Mutating a nanobody against an ANR family transcriptional regulator

The target is an ANR family transcriptional regulator from Enterobacterales, possibly just one domain of it: MNMLNRYSRNGQILRYQRAASLAIRFEINEQWIEANETWNYAARIAPQSRWQMFSRERAQKCKHRYKR

The starting nanobody, numbered sequentially rather than by an antibody scheme: QVQLVESGGGLVQAGGSLRLSCAASGSTDSILYTGWYRQAPGKERELVAAIISGDGETYYADSVKGRFTISRDNAKNTVYLQMNSLKPEDTAVYYCAAADPDAARDYWGQGTQVTVSS

Computed backbone of the complex, before any changes:
């Protein structure tokens, strides 16, 4: 995919993708605290603002799950 | 923009199998992952399987591990969920969703009903 072939920008994209994959793994295991923390980390390292916004929204959804 | 169409749901006896399909059309280049969610009546929608677009890595909820397999056919732009050893507890509406951080949204199919009779 184009994102994986551009090393300086793809380095940021790869790190983001790894963080998001870890967050998804936490979500599917219902580890909501860890998922929230990982999505917030993904948001901090996201390569562009739309990806930050996506990640923060996912983090917020996770936060609402672990207070139950 | 991405359109997702699920198919393959139905009524099956416990112990049986079903294969769900999620055909994607449109611009899929920025999809981060595709997931299968399910929602039983009165319950929240839960992610049960996911496949990562980049490396093809898969993740499963404990409740389905060893019974469900998610896979992708890039030539057909389709993600599958093979569901074996079905239990009445698997009864739900199953949705596929594609996460698109570049569009700052998820895309969802309309859902397909899976009913497992005892």
């Amino acid at each position: 995919m184009n994102m994986l072939n551009r090393y300086s920008r793809n380095g940021q994209i790869l790190r983001y993708q790894r963080a998001a994959s870890l967050a998804i793994r936490f979500e599917i295991n219902e580890q909501w605290i860890e998922a929230n923390e990982t999505w917030n980390y993904a948001a901090r390292i996201a390569p562009q603002s739309r990806w930050q916004m996506f990640s923060r929204e996912r983090a917020q959804k996770c936060k609402h799950r672990y207070k139950r | 923009q991405v359109q997702l169409v699920e198919s393959g749901g139905g009524l099956v006896q416990a112990g049986g199998s079903l294969r769900l399909s999620c055909a994607a059309s449109g611009s899929t280049d920025s999809i981060l992952y595709t997931g299968w969610y399910r929602q039983a009546p009165g319950k929240e929608r839960e992610l049960v399987a996911a496949i990562i677009s980049g490396d093809g890595e898969t993740y499963y909820a404990d409740s389905v591990k060893g019974r469900f397999t998610i896979s992708r056919d890039n030539a057909k732009n389709t993600v599958y969920l093979q569901m074996n050893s079905l239990k009445p507890e698997d009864t739900a509406v199953y949705y596929c969703a594609a996460a698109d951080p570049d569009a700052a949204r998820d895309y969802w199919g309309q859902g397909t009903q899976v009913t497992v009779s005892s």

All structures here are computed, and each binding change reflects how a prediction model scores the variant's interface, not a measurement.

The first design makes P101A in the nanobody's CDR3, and it is far inferior to the start by the score. The proline lies against the target's W51 and F54. Alanine keeps both contacts and adds target Y16, so a shortage of partners does not explain the drop. Proline restricts the backbone, and its rigid ring may hold the loop in a shape that suits these aromatics.

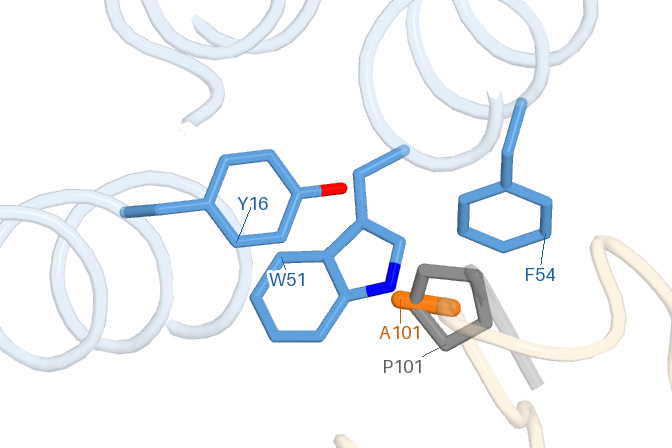
P101A beside target Y16, W51 and F54, with the old side chain in gray, the new one in orange and target residues in blue. These views use one predicted model apiece and draw its polar contacts as dashes; some don't hold up in repeat predictions, and the text doesn't count them.

Combining T28I and D29S in CDR1 with A99F in CDR3 is expected to hurt badly. Binder positions 28 and 29 have no steady contact before or after, while phenylalanine presses against target F54 and R58, which alanine only grazed. Crowding at 99 is plausible, though this design cannot separate the three mutations.

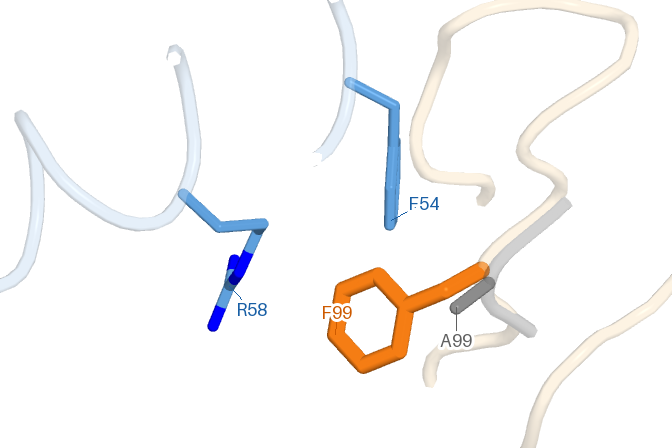
A99F with target F54 and R58.

A103S, in CDR3, comes out superior by the score and becomes the current lead. Alanine had no lasting contact, and serine just brushes target F54. Elsewhere, binder L32 trades target Q17 for F54, and binder E57 meets target R25. The benefit may come from these small adjustments more than from the serine's own contact.

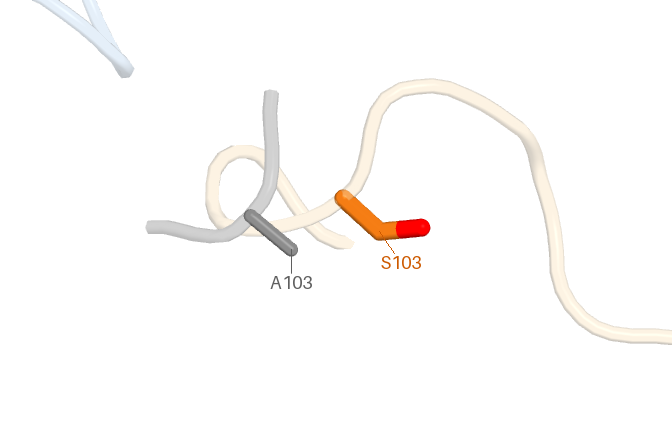
A103S, with no target residue near enough to be drawn.

Next come S30T and L32P in CDR1 with D102N in CDR3, together expected to hurt a great deal. The model cannot place this nanobody with confidence, so there are no new contacts to read. In the current lead, S30 touches target W51, L32 sits against target A20, I24 and F54, and D102 hydrogen bonds to target W51 and, through backbone, R50. Proline could distort CDR1 while removing a hydrophobic contact, but any of the three might contribute.

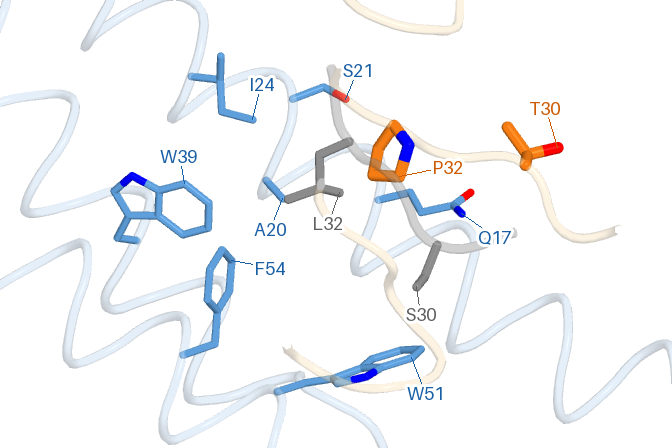
L32P and S30T with target Q17, A20, S21, I24, W39, W51 and F54.

A design carrying D29P in CDR1, I52L in CDR2 and P101S in CDR3 is much inferior by the score. P29 skims target Q17, and L52 settles against target S21 and I24, which isoleucine touched lightly. S101 stays with target W51 and F54 and hydrogen bonds to W51, but loses Y16. Given the P101A result, losing proline 101 is a reasonable suspect.

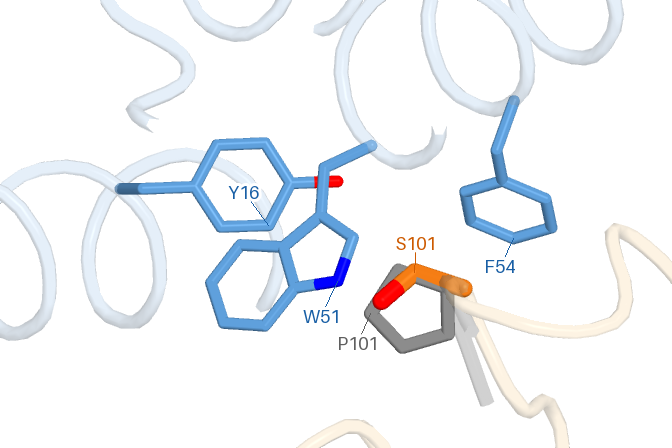
P101S with target Y16, W51 and F54.

D29E, Y59E in CDR2 and P101G are jointly expected to hurt severely, and no reliable binding orientation emerges. D29 had no steady partner, but Y59 covered target I28, and P101 lay against target Y16, W51 and F54. A charge beside a hydrophobic residue and a more flexible CDR3 could both be costly.

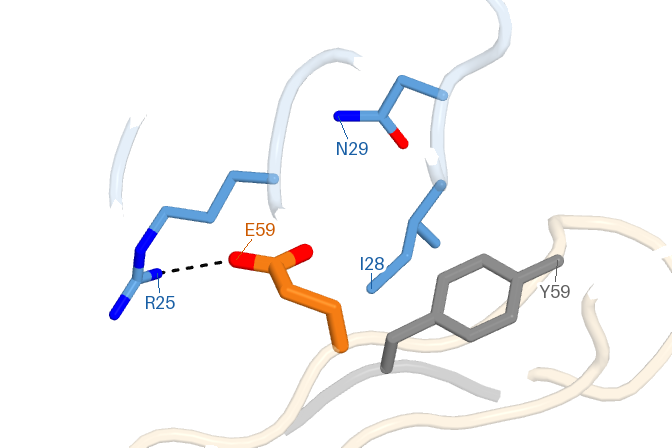
Y59E with target R25, I28 and N29.

Y33F, in CDR1, is level with the current lead by the score and is not kept. Tyrosine contacts target I24, and phenylalanine adds target R58 as the nanobody shifts. Framework Y37 gains a hydrogen bond to that arginine, while binder L32 gives up target I24 and F54 for Q17 and binder S30 leaves target W51. These changes may roughly cancel.

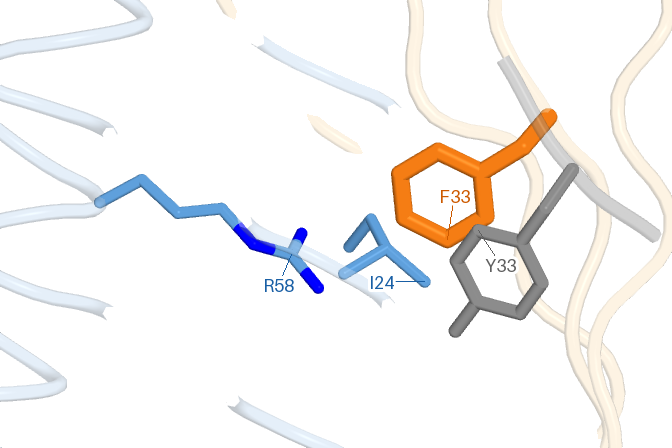
Y33F with target I24 and R58.

By the score, Y59R is inferior. Arginine retains tyrosine's contact with target I28 and adds hydrogen bonds to that residue's backbone and to target N29. Those bonds evidently do not compensate, perhaps because a flat ring covers isoleucine better than a flexible, charged chain does.

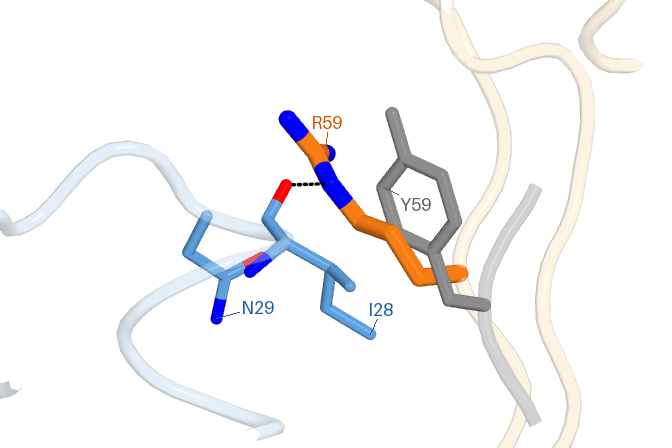
Y59R with target I28 and N29.

G54S, in CDR2, is expected to help, and it joins A103S in the current lead. Glycine had no steady partner, and serine makes only glancing contact with target S21. That hardly explains the gain, although replacing glycine may steady the loop.

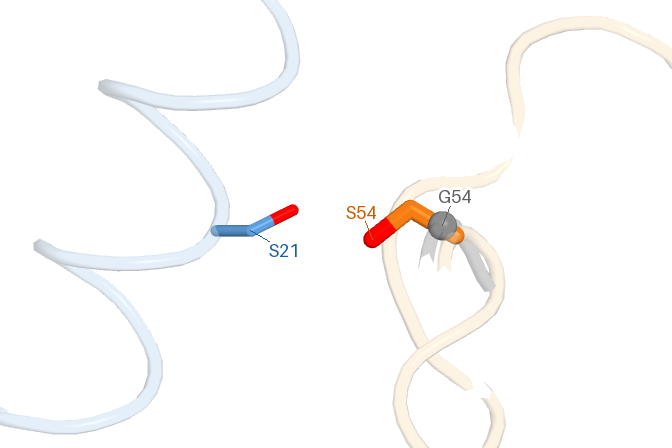
G54S with target S21.

With Y33S, the score is essentially unchanged, so the current lead stands. Serine still touches target I24, and neighboring L32 swaps target F54 for Q17. In this background, position 33 apparently does not need a ring.

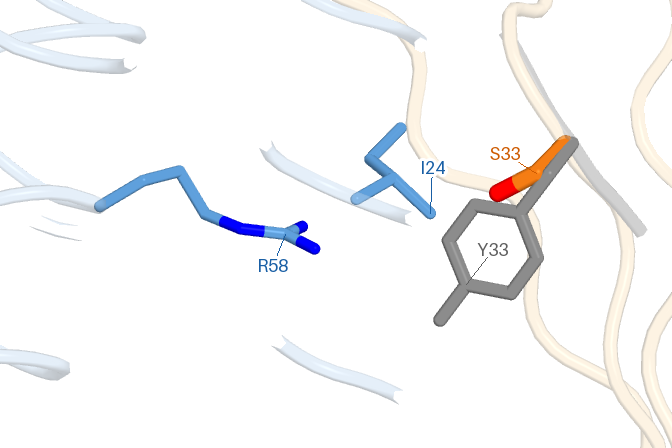
Y33S with target I24 and R58.

L32W, E57Q in CDR2 and D106G in CDR3 give a design that is far inferior by the score, with no dependable placement on the target. Leucine fitted against target A20, I24 and F54, where tryptophan may be too large. The other two mutations remove salt bridges, from binder E57 to target R25 and from binder D106 to target R58. Bulk and lost charge pairing cannot be told apart here.

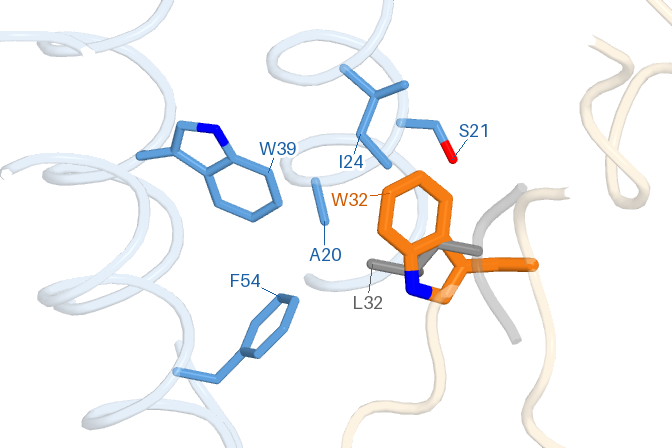
L32W, laid onto the earlier design's pose, with target A20, S21, I24, W39 and F54.

D29S alone is expected neither to help nor to hurt, and is left out. Neither side chain has a steady target contact. This makes it a less likely cause of the earlier drop with T28I and A99F.

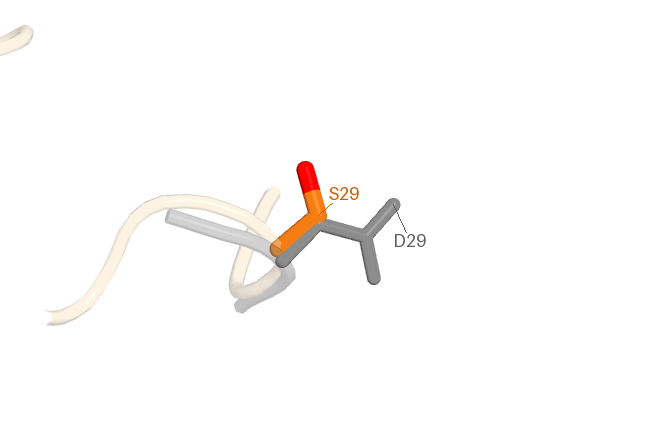
D29S, with no target residue within drawing range.

The single mutation I52Q is expected to hurt considerably. Isoleucine rests against target R25, whereas glutamine turns to target S21 and hydrogen bonds to its side chain and backbone. Binder D55 also loses its salt bridge to R25. A nonpolar side chain probably suits this spot better, since polar groups must shed water to make such bonds.

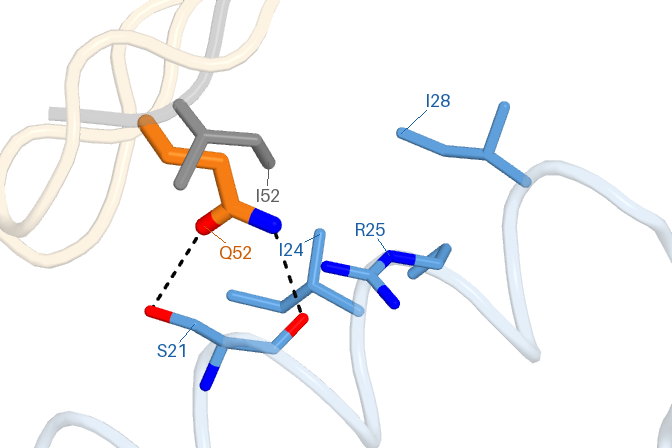
I52Q with target S21, I24, R25 and I28.

L32V is also far inferior by the score. Leucine spans target A20, I24 and F54, but the shorter valine reaches only A20, and binder I52 moves from target R25 to S21. Both residues are hydrophobic, so leucine's length and shape seem to be what matters.

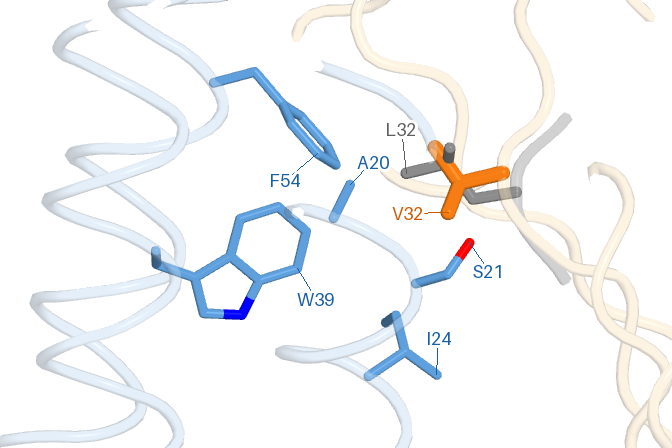
L32V with target A20, S21, I24, W39 and F54.

T28I, Y33F and A99G together are superior by the score, and all three enter the current lead. Binder I28, like the threonine before it, has no steady partner. F33 keeps target I24 and adds R58, while G99 only skims target F54 and drops alanine's faint contact with R58. The nanobody shifts, bringing framework Y37 into a hydrogen bond with target R58 and framework E44 against target R65. In exchange, binder L32 leaves target F54, binder I52 and D55 leave target R25, and binder E46 approaches the like-charged target E30. Glycine may make room for this arrangement, but no single mutation can be credited.

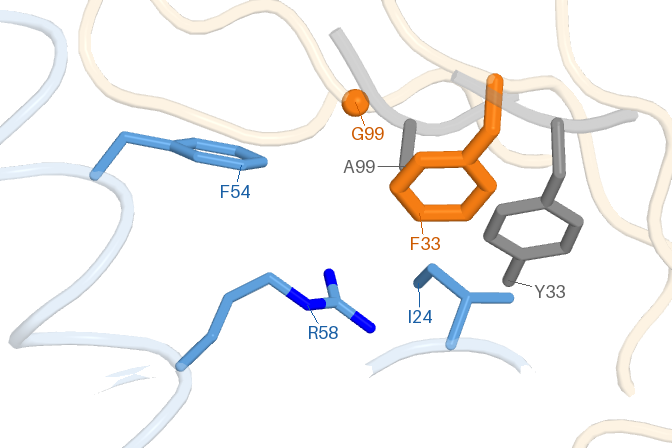
Y33F and A99G with target I24, F54 and R58.

The reversion F33Y ties with the current lead by the score, and phenylalanine stays. Tyrosine retains target I24 and R58 and adds a hydrogen bond to R58, to no apparent benefit. The preceding gain therefore probably owes more to T28I, A99G or both.

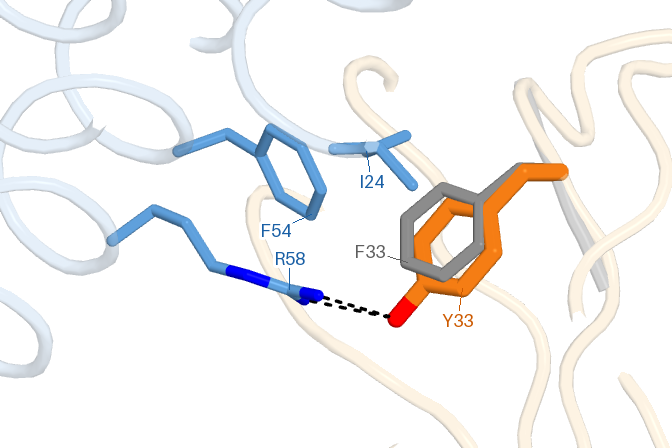
F33Y with target I24, F54 and R58.

A design with F33N, Y59N and D102S is expected to hurt substantially. N33 keeps target I24 but loses R58, as does framework Y37 its bond to that arginine. N59 still touches target R25 and I28 and adds a hydrogen bond to R25, while S102 keeps the bond to target W51 but loses the one to Q48. Since position 33 tolerated serine earlier, the changes at 59 and 102 are the likelier causes, though neither is isolated.

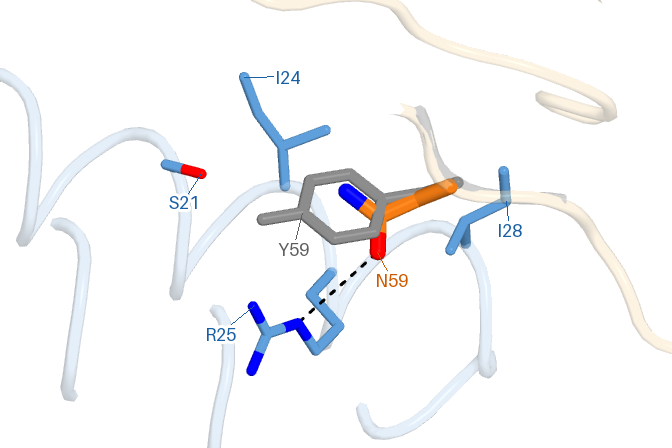
Y59N with target S21, I24, R25 and I28.

G99L proves far inferior by the score. Where glycine hardly met target F54, leucine pushes against I24, F54 and R58. The nanobody moves, and although CDR2 gains polar contacts with target S21 and R25, binder F33 and Y37 lose target R58 and binder E44 no longer lies against target R65. Bulk here seems to displace better contacts, which would fit the A99F design too.

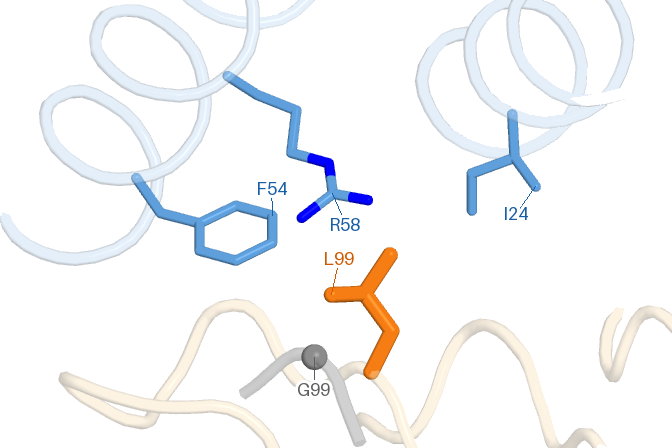
G99L with target I24, F54 and R58.

The best design overall carries T28I, Y33F, G54S, A99G and A103S. It is far superior to the start by the score, and its predicted interface is confident: QVQLVESGGGLVQAGGSLRLSCAASGSIDSILFTGWYRQAPGKERELVAAIISSDGETYYADSVKGRFTISRDNAKNTVYLQMNSLKPEDTAVYYCAAGDPDSARDYWGQGTQVTVSS

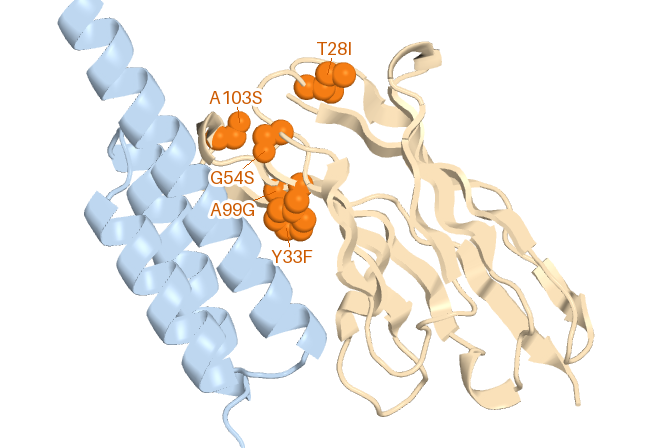
The whole final complex, with the target in pale blue, the binder in pale orange and side chains that differ from the start as orange spheres.

On this target, the predictions favor well-fitted nonpolar contacts along a mostly helical surface. The best-supported choices for the binder are proline at 101 against target W51 and F54, leucine at 32 by target Q17 and A20, isoleucine at 52 by target S21, and tyrosine at 59 over target R25 and I28. Framework L47 also covers target I28, though it was never varied.

Polar contacts surround that core in the final model. Binder D102 hydrogen bonds to target Q48 and W51, binder D106 pairs with target R58 and K61, and framework Y37 and E44 engage target R58 and R65, respectively. Keeping these looks sensible, but none was tested alone.

The predictions also favor a small residue at binder position 99 and serines at 54 and 103, while 33 accepts tyrosine, phenylalanine or serine and 29 accepts aspartate or serine. They argue against bulk at 99, shortening L32, replacing P101, and trading nonpolar contact at 52 or 59 for extra hydrogen bonds.